Student: A phenylalanine on a helix, with two leucines close by, stands out at this site on a C-type lectin domain-containing protein from Percomorphaceae.

The target sequence is MFWSGSVPHDFQWVDAEHACIKVGGNLASIHSPEENVFLAQLIERVTGHRLHTWIGGHDAVREGTWLWSDGTEFDYVRWSLGEPNNYGIEHCIEMNWGGNYWNDQKCHHGKPFVCAKDL

The starting minibinder, 68 residues long, is GVKVLPANPEEVLIEIETDADNPEAMEKAKEEAEKKARELMKEYGVDMVPIKFVLNGKKEVVIPFYKQ

How do they meet?

Tutor: Every structure and outcome here is computed, and none is measured. That phenylalanine is target F38, touched by binder A20 and L55. Binder strand 4 pairs with the target backbone, hydrogen bonding through K58, E60 and V62 to target L119, K117 and C115. Binder V61 and I63 lean on the target helix around L42. Each mutant is compared with the parent sequence, meaning the best design so far.

Student: How does the binder mutation P6K affect the predicted favourability of binding?

Tutor: It goes up sharply, and K6 joins the parent sequence. Neither residue at this strand 1 position steadily touches the target, so direct contacts don't explain the gain. The binder shifts toward target E34 and Q41, giving up a salt bridge to R45. Removing proline may let the strand settle differently.

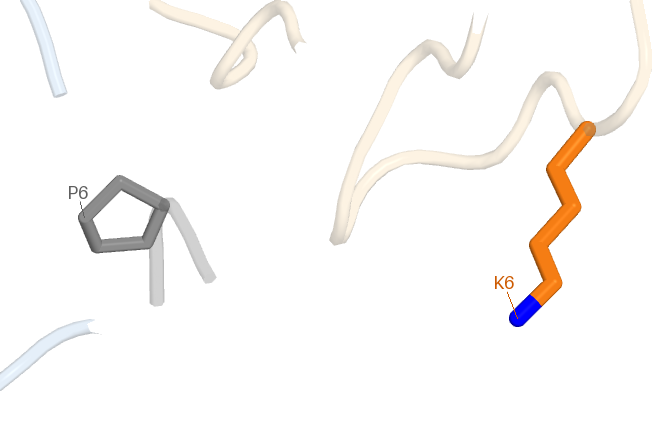
P6K, with the old binder overlaid on the new pose, the old side chain gray and the new orange; target residues, otherwise blue, are too distant to appear. Dashes in these pictures mark polar contacts in a single prediction; the discussion ignores those that don't recur across predictions.

Student: Should P50L be considered a gain-of-binding mutant?

Tutor: Yes, a large predicted gain, and it is kept. Proline in strand 3 only grazes target M1, whereas leucine rests against target F113. The pose moves again, bringing binder L13 onto target V23 and binder M48 onto target F11. Leucine's reach probably helps cover the aromatic ring.

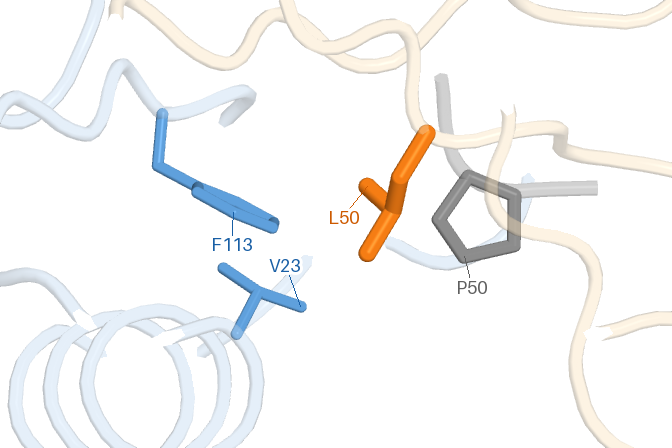
P50L with target V23 and F113, the old binder overlaid on the new pose.

Student: Would you tag V62L as better, worse or a tie?

Tutor: Worse in the prediction, by a wide margin. Leucine keeps valine's contacts with target V23 and C115, including the backbone bond. However, binder L13 and K52 lose target V23, and binder L50 leaves target F113. The larger side chain may crowd its neighbours away.

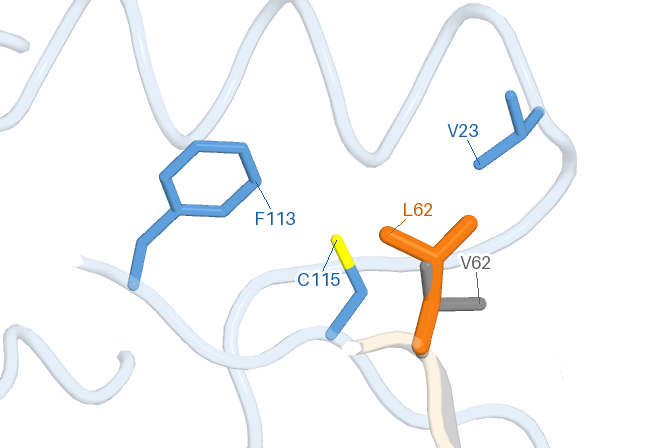
V62L beside target V23, F113 and C115.

Student: Is E60V+Y66P enhancing, neutral or detrimental for affinity?

Tutor: Strongly detrimental, as modelled. Valine preserves the backbone bond to target K117 and the contact with L119. At the end of strand 4, tyrosine lies against target P8 and P112, while proline touches T47 instead. Losing the ring or constraining the strand could hurt, but this mutant cannot separate the two mutations.

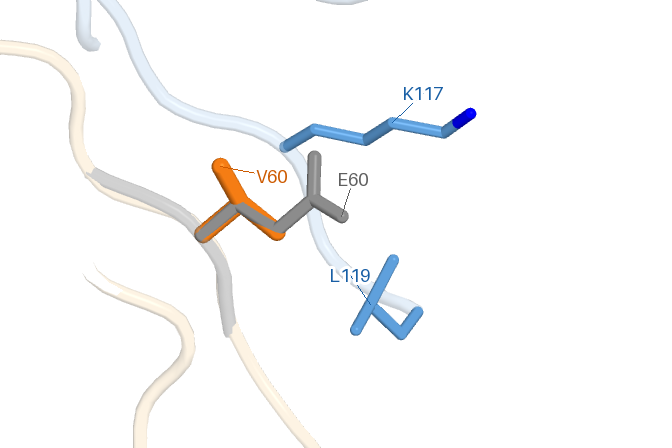
E60V beside target K117 and L119.

Student: What does I63Y do to the favourability of binding?

Tutor: It is predicted to fall steeply. Isoleucine fits against target L42, I43 and V46. Tyrosine loses L42 and extends to target T47, F113 and V114. It touches more residues, but a bulky ring with a hydroxyl probably fits this nonpolar patch less well.

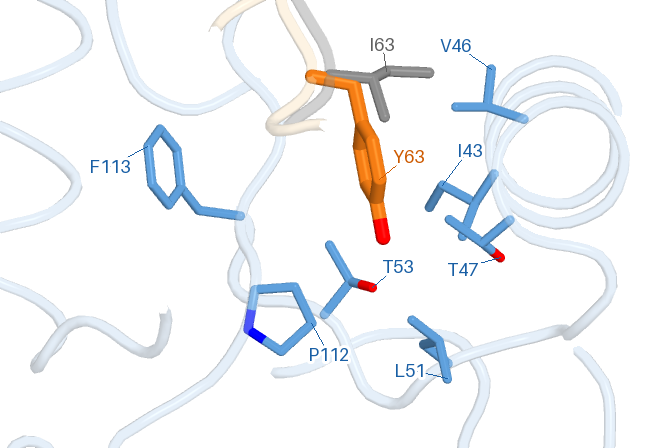
I63Y among target residues including I43, V46, T47 and F113.

Student: Does K30I+V61I count as a gain of binding?

Tutor: Yes, it gains predicted binding, and both mutations are carried forward. On the binder helix, I30 keeps lysine's contacts with target R45 and V46 and adds L42. On strand 4, I61 adds target F38 to L39 and L42. Fuller coverage of the hydrophobic helix face is a plausible reason, though neither mutation can take sole credit.

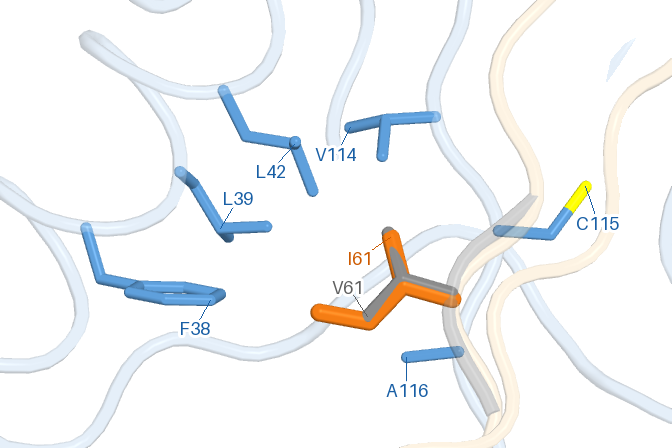
V61I with target residues including F38, L39 and L42.

Student: Better, worse or tie for I16V?

Tutor: A computed tie, so the parent sequence stays. Neither side chain at this strand 2 position has a lasting target contact, and the binder seems to tolerate one less carbon there.

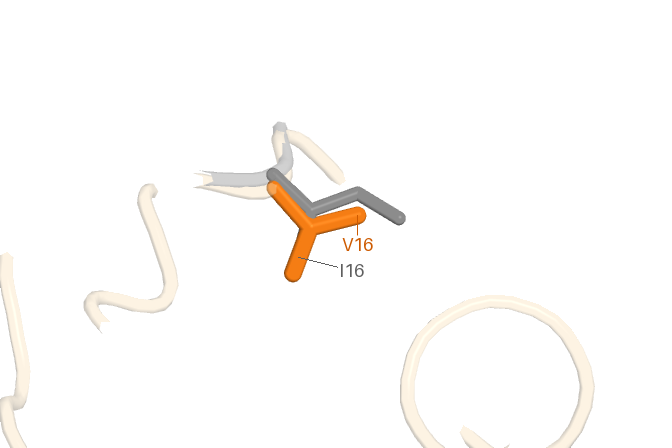
I16V, with no target residue near enough to draw.

Student: How would you classify the effect of D47P on affinity?

Tutor: Neutral, by prediction. Aspartate in this binder loop touches target P8, and proline has no steady partner. Binder M48 also loses target H9, which suggests these peripheral contacts contribute little.

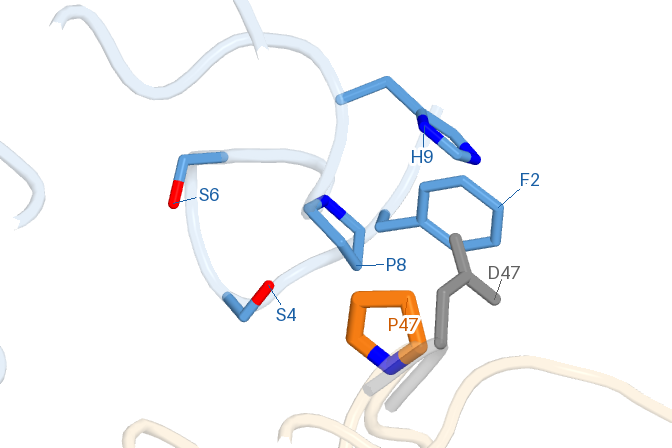
D47P near target residues including P8 and H9.

Student: How does binding respond to K52W+I61M?

Tutor: Its predicted favourability drops greatly. In the parent sequence, K52 on strand 3 hydrogen bonds to the backbone of target V23, and binder I61 meets target F38, L39 and L42. The mutant cannot be placed reliably on the target, so there are no new contacts to explain the loss or assign blame.

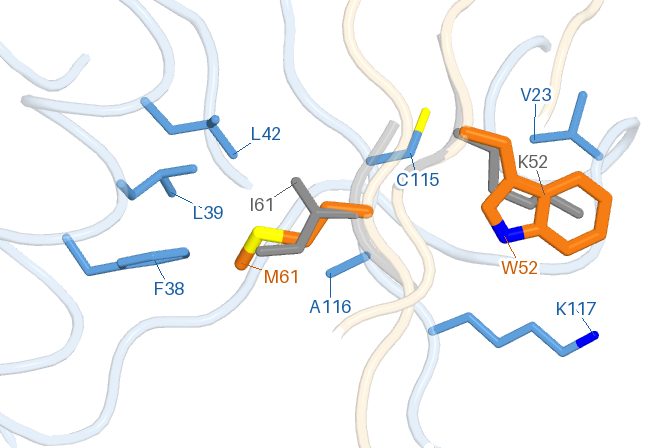
K52W+I61M with target residues including V23, F38, L39 and L42.

Student: Is E60G a gain-of-binding mutant?

Tutor: No, it loses heavily in predicted binding. Glutamate lies against target K117 and L119 and bonds to K117 through its backbone. Glycine holds no steady contact, and the binder adopts a different pose. Glycine can make backbone bonds too, but its flexibility probably undermines the pairing strand.

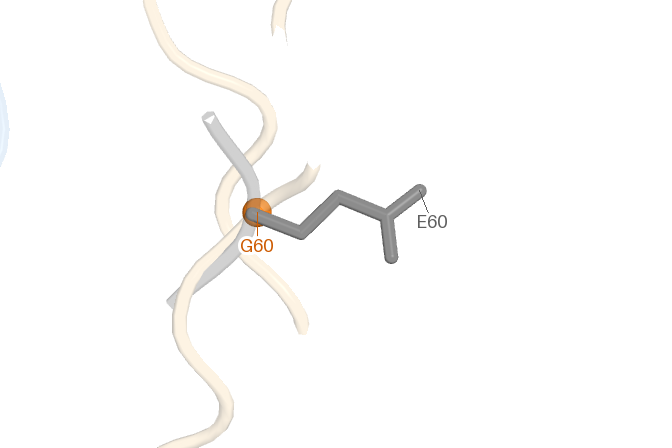
E60G, the old binder overlaid on the new pose, with no target residue close enough to show.

Student: Which tag fits L55M: better, worse or tie?

Tutor: Tie, as computed. Methionine on strand 3 touches target F38, as leucine does. Either of these similarly sized nonpolar side chains appears adequate, and leucine stays.

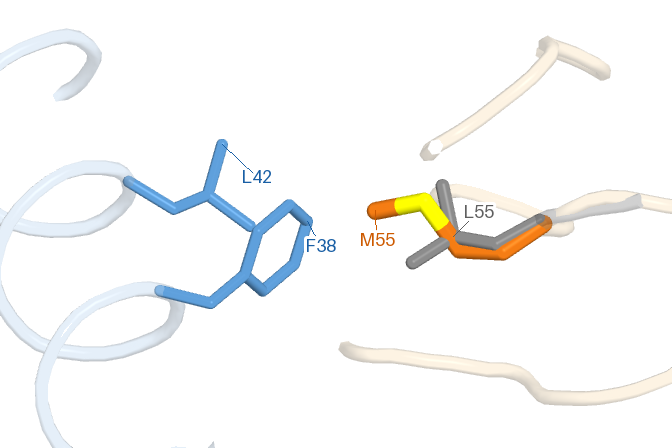
L55M beside target F38 and L42.

Student: How do you classify P64G for affinity?

Tutor: Very detrimental in the prediction. This strand 4 proline sits against target F113, whereas glycine only brushes F113 and T47. Binder L50 loses that phenylalanine too. Proline likely supplies both a nonpolar surface and useful stiffness.

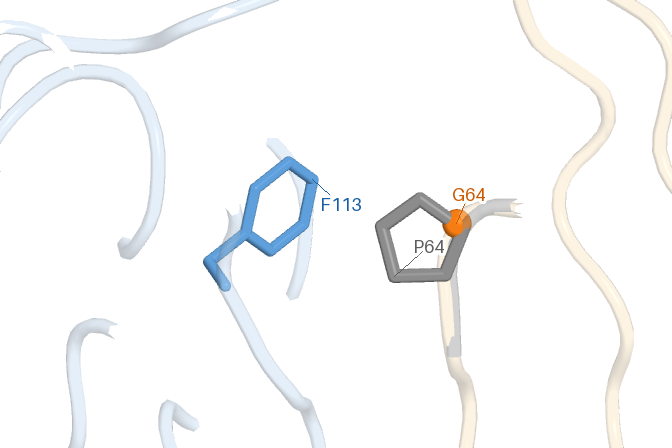
P64G beside target F113.

Student: How is the favourability of binding affected by E34V+V54I?

Tutor: It is predicted to be essentially unaffected. Position 34 on the binder helix touches target V46 either way, and position 54 on strand 3 still only skims target L119. The added hydrophobicity finds no new partner at either position.

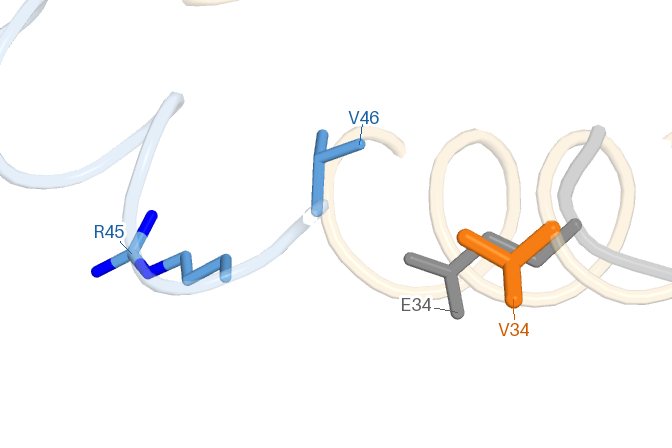
E34V beside target R45 and V46.

Student: Should D47G+Y66H be considered a gain?

Tutor: No, modelled binding is neutral. Glycine gives up the loop's contact with target P8 and scarcely reaches H9. Histidine trades tyrosine's contacts with target V7, P8 and P112 for H9. This edge of the interface apparently accepts a different ring.

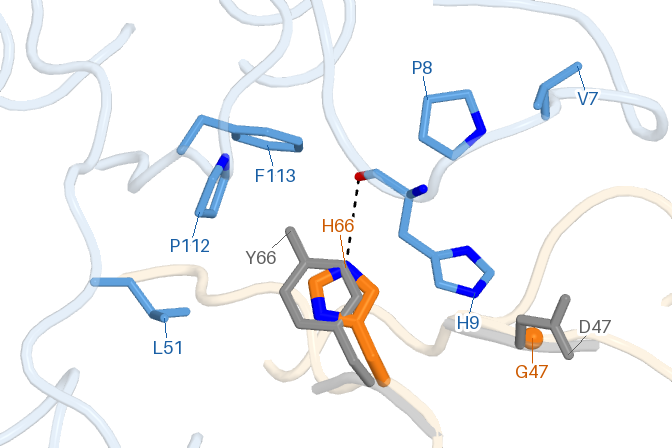
D47G+Y66H with target residues including V7, P8, H9 and P112.

Student: Is L50V+F65I better, worse or a tie?

Tutor: Far worse, the prediction says. Valine no longer reaches target F113, while binder position 65 remains marginal against target V46. The pose shifts toward target F38, and binder E11 and L13 lose target K22 and V23. That fits a need for leucine's length at 50, although F65I may contribute.

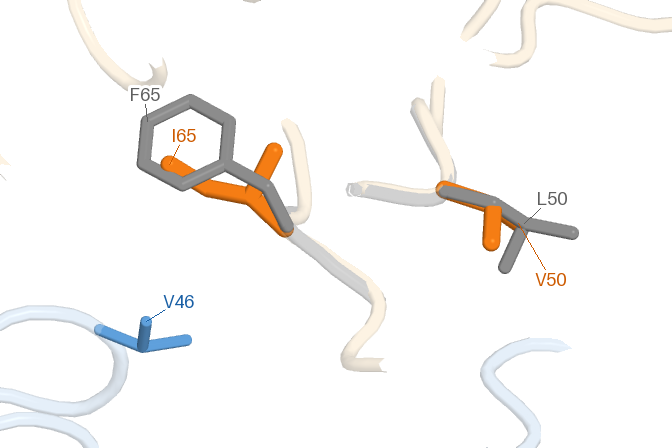
L50V+F65I with target V46, the old binder overlaid on the new pose.

Student: Enhancing, neutral or detrimental for E60V+V62T?

Tutor: Neutral for predicted affinity. Both backbone bonds, to target K117 and C115, survive. Threonine has nearly valine's shape and still touches target V23 and C115, so size may matter more than polarity at 62. Tolerance of E60V here also points toward Y66P as the earlier problem, though the parent sequences differ.

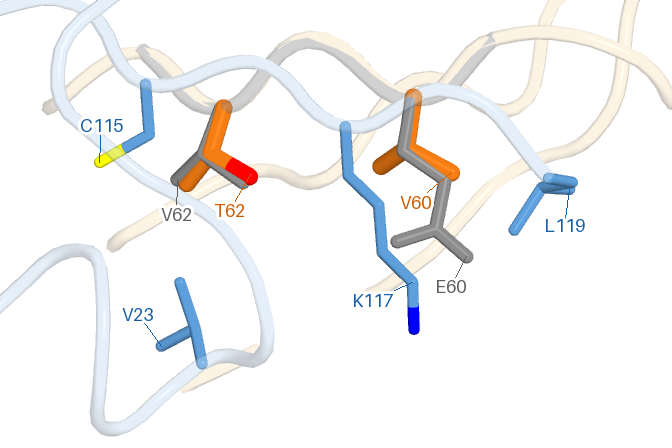
E60V+V62T with target V23, C115, K117 and L119.

Student: What happens to the favourability of binding with E34K+E60W?

Tutor: It goes up in the prediction, and both enter the parent sequence. Tryptophan retains the backbone bond and the contacts with target K117 and L119, and spreads over V23, G24, G25, C115 and A116. Lysine still touches target V46 and adds a hydrogen bond to the backbone of R45. Binder K52 and V62 lose target V23, but the broad ring, the new bond or both seem to outweigh that.

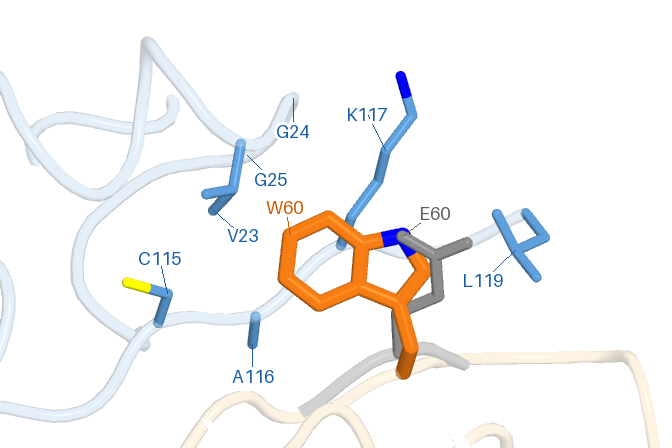
E60W with target V23, G24, G25, C115, A116, K117 and L119.

Student: Does A20P+D47E gain binding?

Tutor: No, expected binding is about the same. Both mutations lie in binder loops. Proline touches target F38 as alanine does, and glutamate keeps target P8 while losing aspartate's hydrogen bond to H9. Position 47 again looks permissive.

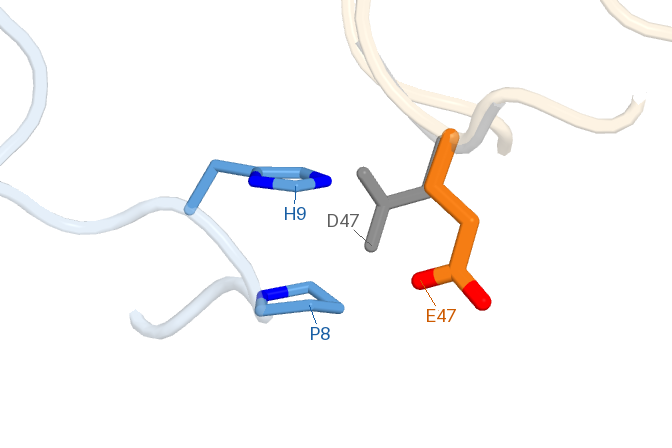
D47E near target P8 and H9.

Student: How would you tag I30E?

Tutor: A predicted tie, so isoleucine stays. Glutamate loses target V46 but still touches L42 and R45, and forms a salt bridge with that arginine. The charge pairing may compensate for the lost nonpolar contact.

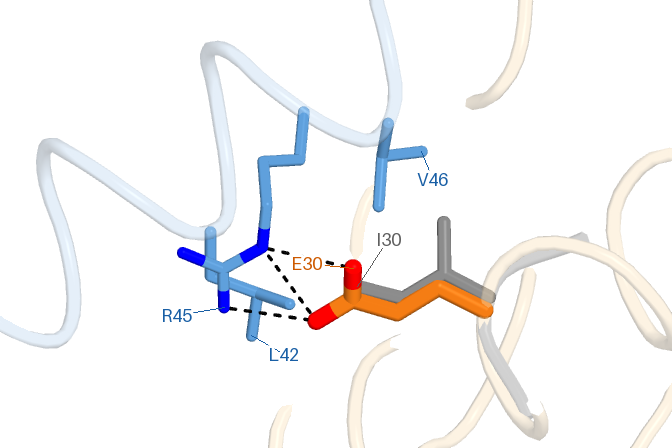
I30E beside target L42, R45 and V46.

Student: Which design comes out best overall?

Tutor: The one carrying P6K+K30I+E34K+P50L+E60W+V61I. It is predicted to bind far better than the start, with a confidently modelled interface.

Its sequence is GVKVLKANPEEVLIEIETDADNPEAMEKAIEEAKKKARELMKEYGVDMVLIKFVLNGKKWIVIPFYKQ

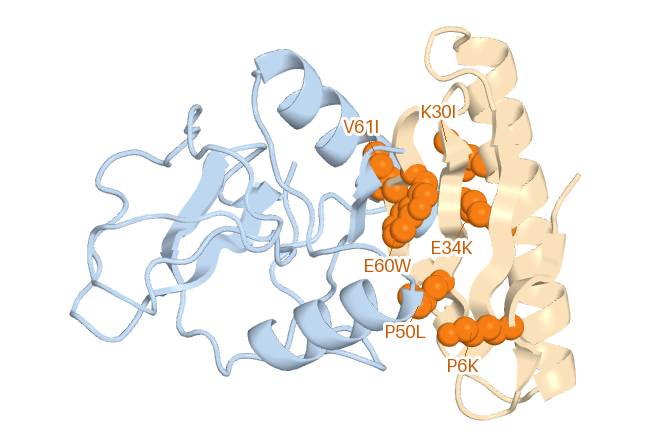
The whole final complex, target pale blue and binder pale orange, with side chains that differ from the start as orange spheres.

Student: So what does this target want from a binder?

Tutor: The predictions favour a strand whose positions 58, 60 and 62 pair with the backbone of target L119, K117 and C115, flanked by well-fitted nonpolar side chains. Binder I61 and I63 cover the target helix from F38 to V46, helped by binder F53 and by leucine or methionine at 55. Leucine at 50 reaches target F113. Position 62 suits a small branched residue, and proline beats glycine at 64.

They also favour tryptophan at 60 together with lysine at 34, and lysine over proline at 6, away from the interface. Position 30 accepts isoleucine or glutamate, and 47 tolerates considerable variety. They argue against glycine in the pairing strand, extra bulk at 62 or 63 and the K52W+I61M combination, and less certainly against a shorter side chain at 50 or proline at 66.